# Fitting a minibinder to a SUKH-1 protein

How does a small helical protein settle onto a surface where acidic side chains lie among aromatic rings? Carboxylates need polar partners to replace the water they lose, while rings offer surfaces to pack against. That is the problem posed by this site on an SMI1/KNR4 family (SUKH-1) protein from Lentzea.

The target sequence: MNWSGVAAWVREHAPALHAAFLPPSGIEIGGVPPDLAAWWREFDGVDRAVLGDESPLLPLSWHPLDVVSALRRRTRADRLPIAADCFDDADLLFVDLHDGSVVTEETGREWDRVTAMLDHVLRMFERNDDPVYRLLRYEDGHINWDTRPTLTRGSHAVQ

The starting binder, 65 residues long: PIYERVLELMREGKKEEYEGLAPYIEEEDAYILLELISESDFSGLQKRIFRSFVISVIHDIRARR

Predicted starting complex, target first:
């Protein structure tokens, strides 16, 4: 799992985001895909009181949830919330418990698995050459995500 | 106000044009935009795109100080 690479990059280059990382909860959850379980053994989401609307770890505006919040917000047996939109707490990113995919209600599958999501984030941190997303880094230790202009790059359109 | 023009361009899907207005957006306008986008009938994905842009503008404003 590439979480250690992601966390190391954030510690070095985005210390304001790193300051909000919560330590693993020690809570073991049965019935979740192995890669999600492994991630939650390393990390218990971010402290939103520290970050507010800033420094979403996941593009575009997703703050990872702690395990307790994820369980509390679960409304369907076939999926588990793993992140909330930093502006609208009711907009959730889920792991589908059948196949391990990372999905939203509006757009469907965003990543094939949690490990694929973390690999993608790490590549964007290291290279910042993704056709859809652009990483922005600030001197105060925060980050942000933006979309790239769709017409000028020949990429898939994002509105 | 500048925020009205930015919002109009967002509704029209004119990303390069509303991004071109970024140097003219003041911090007060950016916070008004965040509220207007949140209250809008934009899709969830559109709101994430537009609010992420506005946050980048706020950071650029603060970096120039």
């Amino acid at each position: 799992m590439n979480w250690s690479g992601v966390a190391a990059w954030v510690r070095e280059h985005a210390p304001a985001l790193h300051a909000a990382f919560l330590p693993p909860s020690g809570i073991e959850i049965g019935g979740v895909p192995p890669d999600l379980a492994a991630w939650w053994r390393e990390f218990d989401g971010v402290d939103r009181a520290v970050l507010g609307d800033e420094s979403p770890l996941l593009p575009l505006s997703w703050h990872p949830l702690d395990v307790v919040s994820a369980l509390r917000r679960r409304t369907r047996a076939d999926r588990l919330p793993i992140a909330a939109d930093c502006f609208d707490d009711a907009d959730l990113l889920f792991v589908d418990l059948h196949d391990g995919s990372v999905v939203t209600e509006e757009t469907g599958r965003e990543w094939d698995r949690v490990t694929a999501m973390l690999d993608h984030v790490l590549r964007m941190f290291e290279r910042n050459d993704d056709p859809v997303y652009r990483l922005l880094r600030y001197e105060d230790g925060h980050i942000n995500w933006d979309t790239r202009p769709t017409l000028t790059r020949g990429s898939h359109a994002v509105q | 106000p500048i925020y009205e023009r930015v919002l109009e361009l967002m509704r029209e899907g004119k990303k390069e044009e509303y991004e071109g207005l970024a140097p003219y957006i003041e911090e007060e306008d950016a916070y008004i935009l965040l509220e207007l986008i949140s209250e809008s009938d934009f899709s969830g994905l559109q709101k994430r795109i537009f609010r992420s842009f506005v946050i980048s503008v706020i950071h650029d404003i603060r970096a120039r100080r």

Every structure and every change in binding described here comes from computation, and none from measurement.

The binder's helix 4 lies across the target's strands and loops, with helix 2 reaching toward target residues D146 to P149. Each trial makes two substitutions in the best design so far and is compared with it.

## Helix 4 and its neighbors

The first trial makes L45K and H59Y. Binder L45 hydrogen-bonds through its backbone to target E106, while H59 hydrogen-bonds to target E54 and rests against Y138 and H142. Would this variant bind less well? Yes, it is predicted to bind far less well, and the starting design stays. K45 keeps the backbone bond and adds contact with target T107. Y59 still bonds to E54 but leaves H142, so its larger ring may fit poorly.

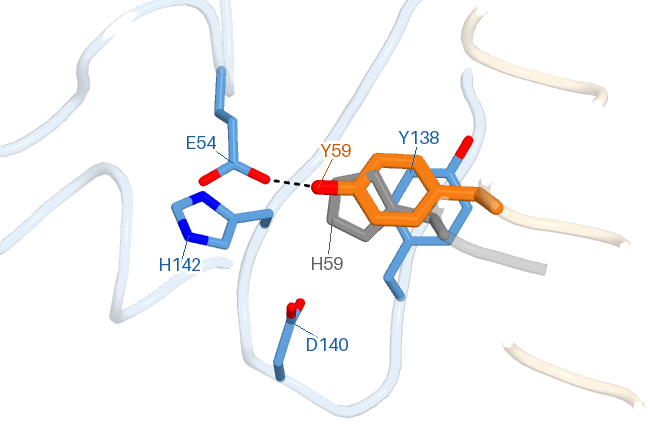
H59Y beside target E54, Y138 and H142, with the old side chain gray, the new one orange and target residues blue. The close-ups each come from a single predicted structure, whose polar contacts are dashed; the description keeps to bonds found in a majority of the models.

Could L45D with H59Y, replacing those same partners of target E106 and E54, give a tighter hold? No, the modelled hold is looser, and the pair is dropped. D45 puts negative charge near target E106 and E110, and binder residues 43 to 45 lose their hydrogen bonds to E106. Yet the setback is smaller than with K45, perhaps because binder R48 now forms a salt bridge with E106.

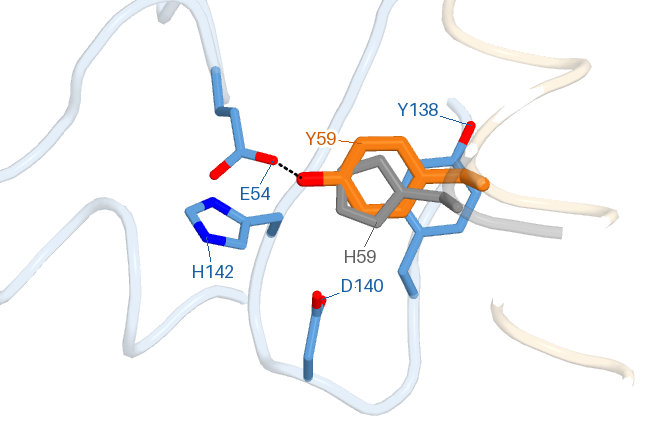
H59Y with target E54, Y138, D140 and H142.

Binder I49 nestles against target L60 and T147, and R51 forms a salt bridge with target D85 while touching F87. Would I49W with R51A make the binder better? Probably not; it looks far worse in the prediction and is discarded. No reliable bound arrangement emerges, so there are no new contacts to read. Tryptophan may be too bulky, or alanine may give up too much.

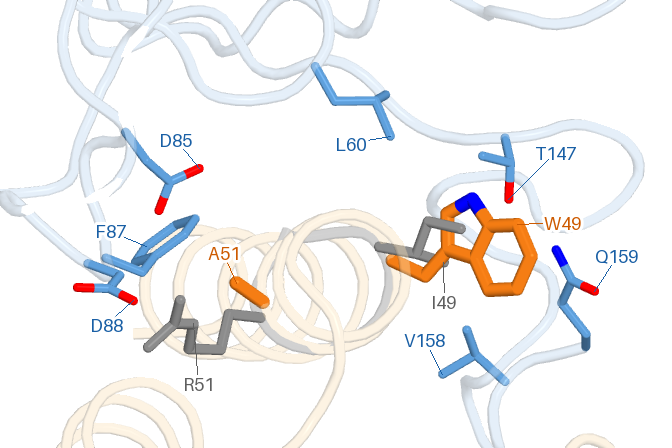
I49W and R51A with target L60, D85, F87 and T147.

Binder L34, in helix 3, only grazes target F87, and A63, near the end of helix 4, has no lasting contact. True or false: L34M with A63E changes binding very little. False; predicted binding improves, and both substitutions are carried forward. M34 packs against F87, while E63 lies along target Y138 and E139 and hydrogen-bonds to the backbone of E139. The added reach may outweigh having like charges close together.

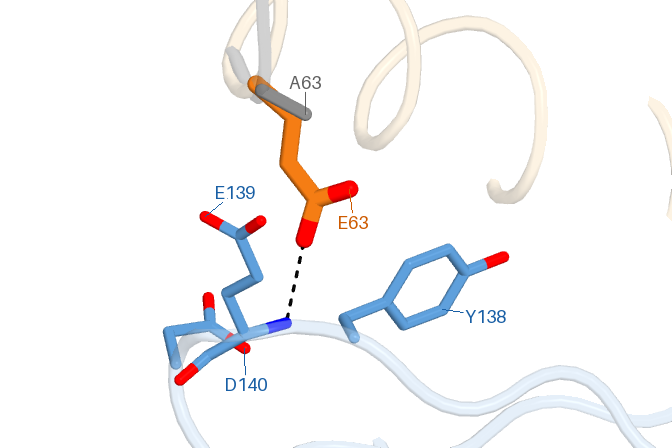
A63E with target Y138, E139 and D140.

## Around target D85 and D146

Binder P1 makes no regular contact, whereas R48 lies against target S61, W62 and D85. Do P1M and R48K give the target a stronger partner? No, the computed partner is about equivalent, so neither is kept. M1 stays off the interface. K48 forms salt bridges with target D85 and D91, but binder L45 and I49 lose packing on target T107 and L60, respectively. The gains and losses may cancel.

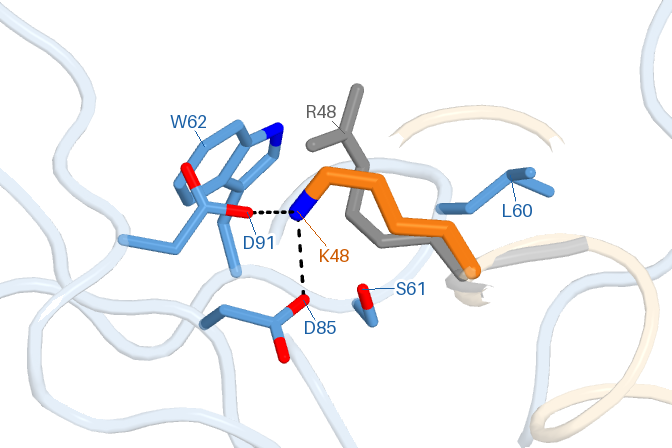
R48K with target S61, W62, D85 and D91.

Binder K15, in helix 2, forms a salt bridge with target D146 and hydrogen-bonds to T147, while E63 holds target Y138 and E139. Would K15R with E63D count as affinity maturation? No, predicted affinity erodes, and the pair is set aside. R15 keeps the lysine's contacts and adds others. D63, one carbon shorter than glutamate, loses Y138 and the backbone bond while staying near the charge of E139, a plausible cost.

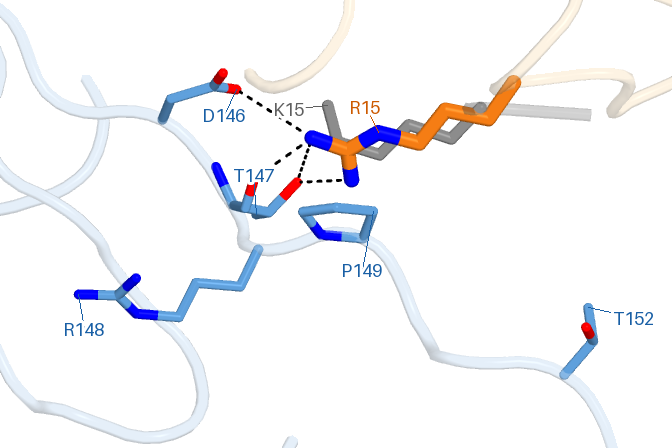
K15R with target D146, T147 and P149.

Binder E19 sits close to the like-charged target D146, and S56 brushes target L136, Y138 and N144. Would a variant with E19F and S56A bind less well? No, it is expected to bind about as well, and it is not adopted. F19 packs on target D146 and P149, and A56 remains marginal. Binder K15 loses its salt bridge with D146, which may offset the relief from repulsion.

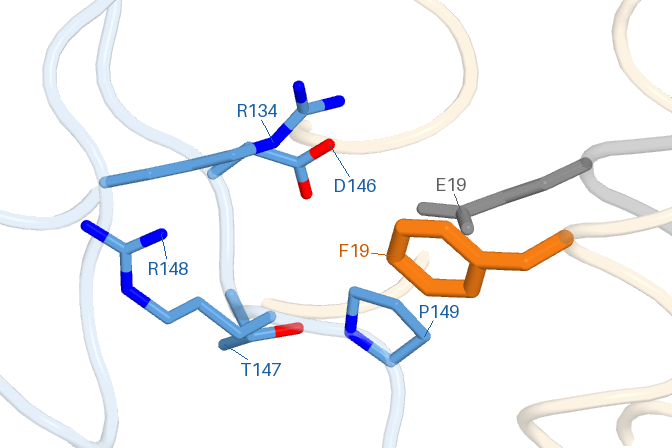
E19F with target R134, D146 and P149.

Could K15R with R48Q tighten the hold, given that K15 pairs with target D146 and R48 leans on target S61, W62 and D85? No, the predicted hold loosens, and neither is retained. R15 again adds contacts. Q48 hydrogen-bonds to S61 and D85, but binder I49 slips off target L60. Removing positive charge beside an acidic patch may hurt, though K15R, present in two weaker variants, is not cleared.

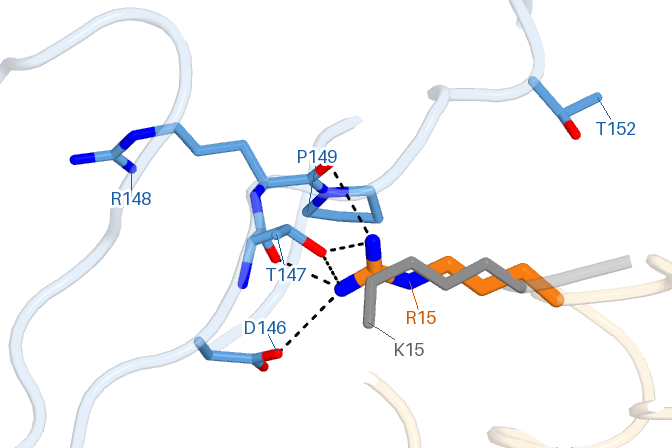
K15R with target D146, T147, R148 and P149.

Binder S38, in helix 3, has no steady partner, and R48 still rests on target S61, W62 and D85. Would S38G with R48K make the binder better? Probably, yes; the prediction improves, and this becomes the best design so far. G38 stays clear of the target. K48 again pairs with target D85 and D91, and this time binder I49 stays on target L60. Since R48K brought no gain alongside P1M, lysine alone cannot take the credit.

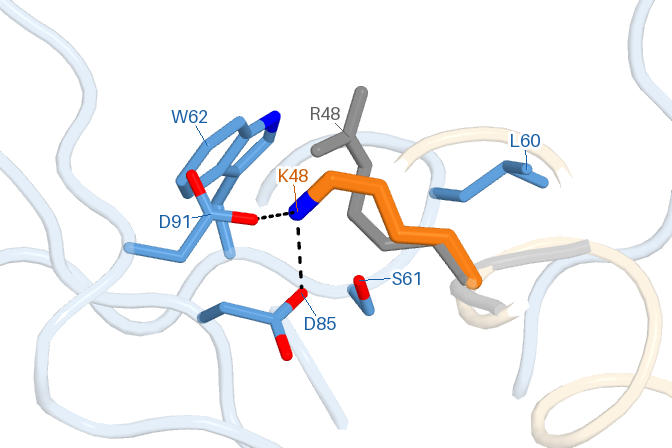
R48K with target L60, W62, D85 and D91.

## Along the face of helix 4

Neither E17 in binder helix 2 nor F53 in helix 4 touches the target consistently. True or false: E17Y with F53N changes binding very little. False; computed binding deteriorates, and both are left behind. Y17 finds no partner, while N53 hydrogen-bonds to target D146 and binder S56 bonds to target N144 and D146. These contacts do not explain the decline; possibly phenylalanine supports the binder's own fold.

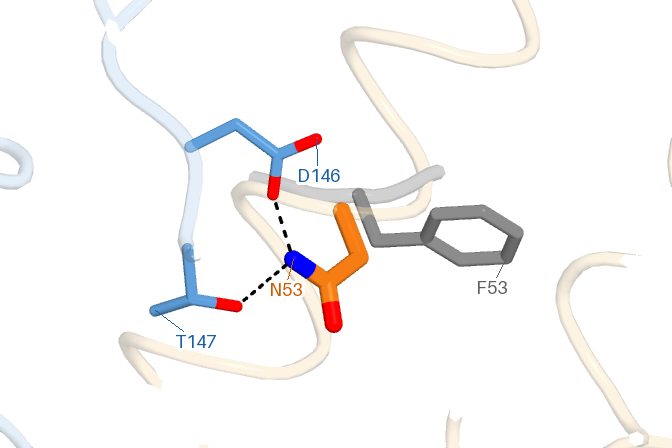
F53N with target D146 and T147.

Binder G20, in helix 2, is out of contact, and R51 by now only packs against target F87. Do G20P and R51K offer the target a stronger partner? Yes, a stronger one is predicted, and both join the best design so far. K51 keeps the F87 contact, and P20 touches nothing on the target, but binder E19 gains a salt bridge with target R134. Proline may reshape the backbone beside E19, although the two substitutions cannot be separated.

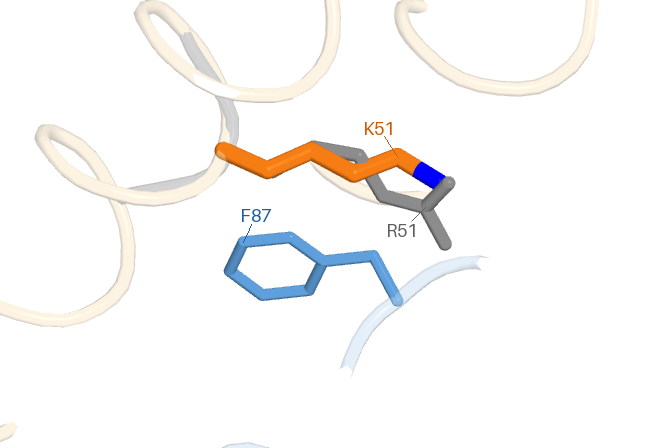
R51K with target F87.

Binder L45 offers its backbone to target E106, and F53 just skims target D146. Would L45I with F53H mature affinity? No, modelled affinity stays about flat, so the design is unchanged. I45 preserves the backbone bond and also packs on E106, while H53 hydrogen-bonds to D146. Such exposed bonds may gain little over bonds to water.

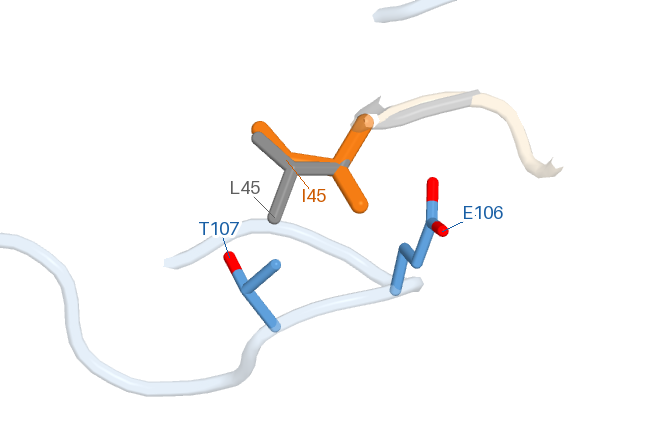
L45I with target E106 and T107.

Binder G13 sits in a loop with no regular contact, while H59 engages target E54, Y138 and H142. Would G13T with H59T bind less well? Yes, far less well by prediction, and the pair is rejected. T13 hardly reaches target T152 and R153, though binder E16 gains a salt bridge with R153. T59 keeps only Y138, and binder I55 leaves target N144. Threonine seems too short to stand in for histidine.

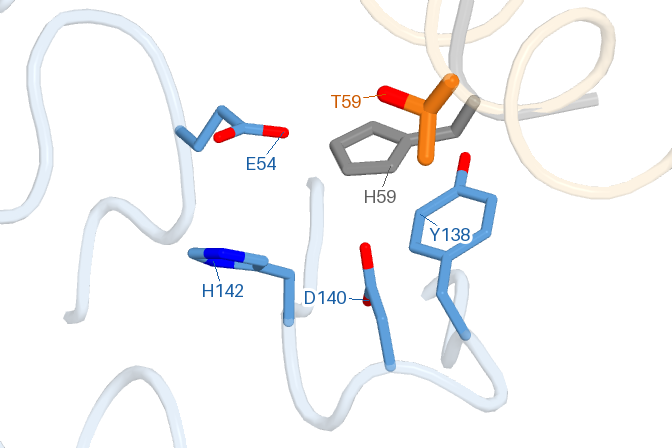
H59T with target E54, Y138 and H142.

Could K51L with H59F give a tighter hold, where K51 lies on target F87 and H59 bonds to target E54 beside Y138 and H142? No, the computed hold is far looser, and neither is kept. L51 still touches F87, but binder M34 no longer does. F59 packs against all of histidine's partners yet cannot hydrogen-bond to E54. Of the residues tried at 59, only histidine combines that bond with packing on H142, which may be why each replacement accompanies a setback.

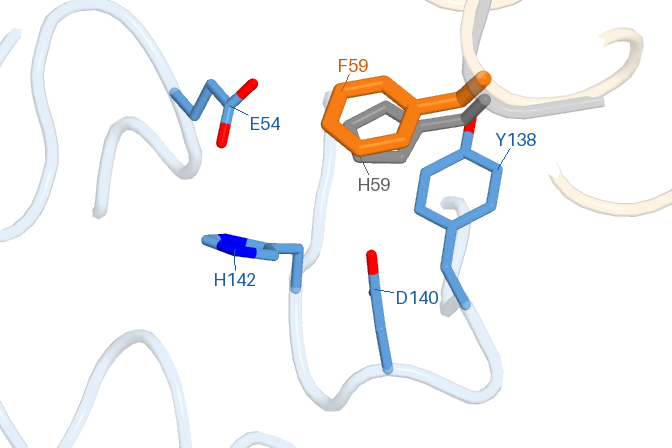
H59F with target E54, Y138 and H142.

Binder K48 pairs with target D85 and D91, and K51 rests on target F87. Would K48R with K51Y make the binder better? Probably not; it looks worse in the model, so both lysines stay. R48 keeps the salt bridge to D91 but merely packs against D85. Y51 still meets F87, while binder I55 loses target N144. Weaker charge pairing or crowding by the ring could be responsible.

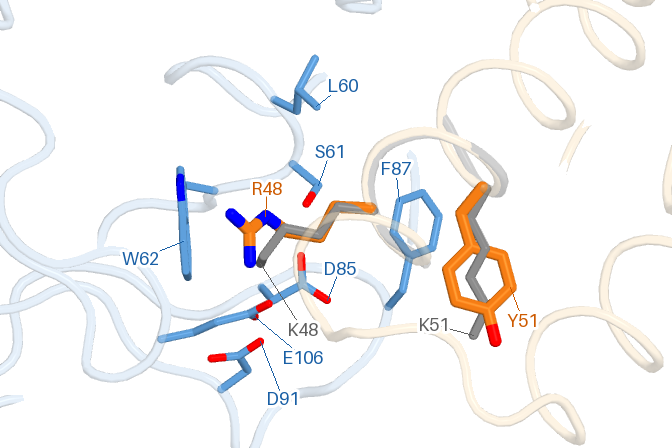
K48R and K51Y with target W62, D85, F87 and D91.

## Around target E54 and the T147 strand

Binder E16, in helix 2, lightly touches target T150, and R62, in helix 4, forms a salt bridge with target E54. True or false: E16G with R62K changes binding very little. False; predicted binding deteriorates, and the pair goes no further. Neither new residue keeps a steady contact. Lysine has the charge but perhaps lacks the reach to E54, and glycine may also loosen helix 2.

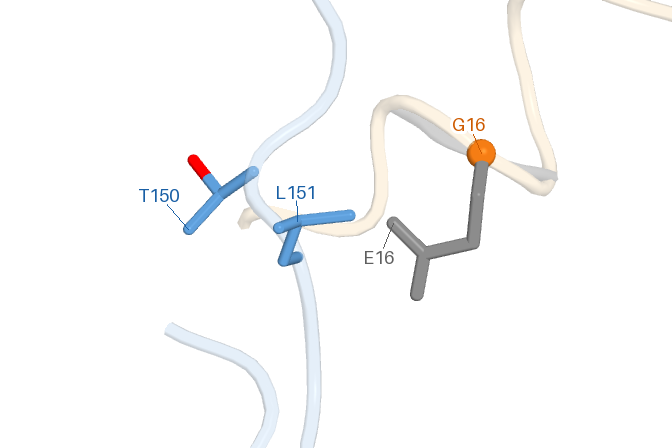
E16G with target T150 and L151.

Binder F53 is at the fringe of target D146, while I55 packs against target D53, F87 and N144. Do F53E and I55R give the target a stronger partner? No, a weaker one is expected, and they are not taken up. E53 hydrogen-bonds to target T147, and R55 to target N144 and the D53 backbone. However, the salt bridges from binder K15 to target D146 and from binder E19 to target R134 disappear. The new bonds apparently fail to repay that disturbance.

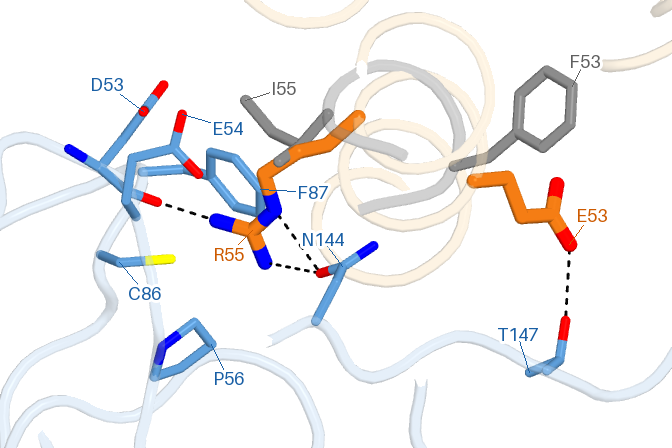
I55R and F53E with target D53, F87, N144 and T147.

Binder K15 grips target D146, T147 and P149, and E63 lies along target Y138 and bonds to the E139 backbone. Would K15Q with E63L be an affinity-maturing change? No, predicted affinity erodes sharply, and the best design so far stands. Q15 retains only a bond to the T147 backbone. L63 packs on target Y138 and D140 but cannot make glutamate's hydrogen bond. Weakening polar anchors on both sides of the site probably explains the drop.

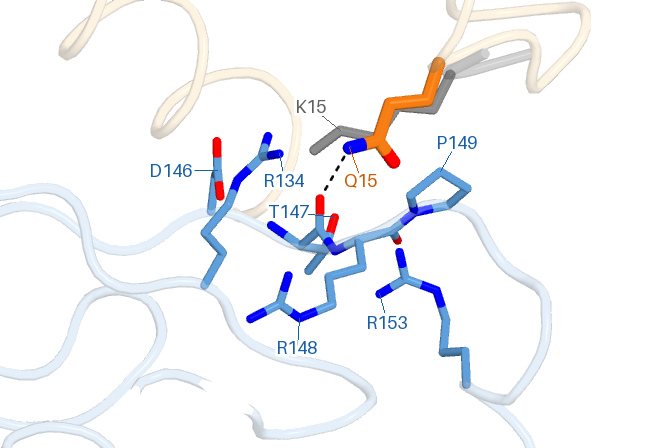
K15Q with target D146, T147 and P149.

## The interface as a whole

The best design overall carries G20P, L34M, S38G, R48K, R51K and A63E. It is predicted to bind far better than the start, with a confidently modelled interface.

Its sequence: PIYERVLELMREGKKEEYEPLAPYIEEEDAYILMELIGESDFSGLQKKIFKSFVISVIHDIRERR

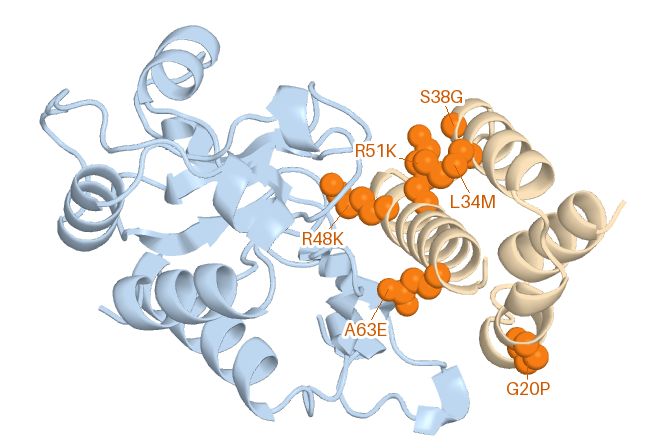
The final complex, with the target pale blue, the binder pale orange and side chains that differ from the start as orange spheres.

What does this target want? Since substitutions came in pairs, preferences at single positions are inferences. The predictions favor positive side chains facing the target's acids: binder K15 at D146, K48 between D85 and D91, and R62 at E54. They favor histidine at 59, which both bonds to target E54 and packs on Y138 and H142. They also accommodate glutamates with specific partners, binder E63 at the target's E139 backbone and binder E19 at target R134.

Between these polar anchors, the favored packing comes from aliphatic chains: binder M34, I55 and the stem of K51 around target F87, and binder I49 against target L60 and T147. Leucine or isoleucine at 45 keeps the backbone bond to target E106.

The predictions argue against replacing binder H59, shortening E63 or R62, removing the charge at 15 or 48, putting a charge at 45, or adding bulk at 49, 51 or 55. Extra hydrogen bonds from binder position 53 bring no predicted gain, so a new contact is best judged by whether the existing anchors survive it.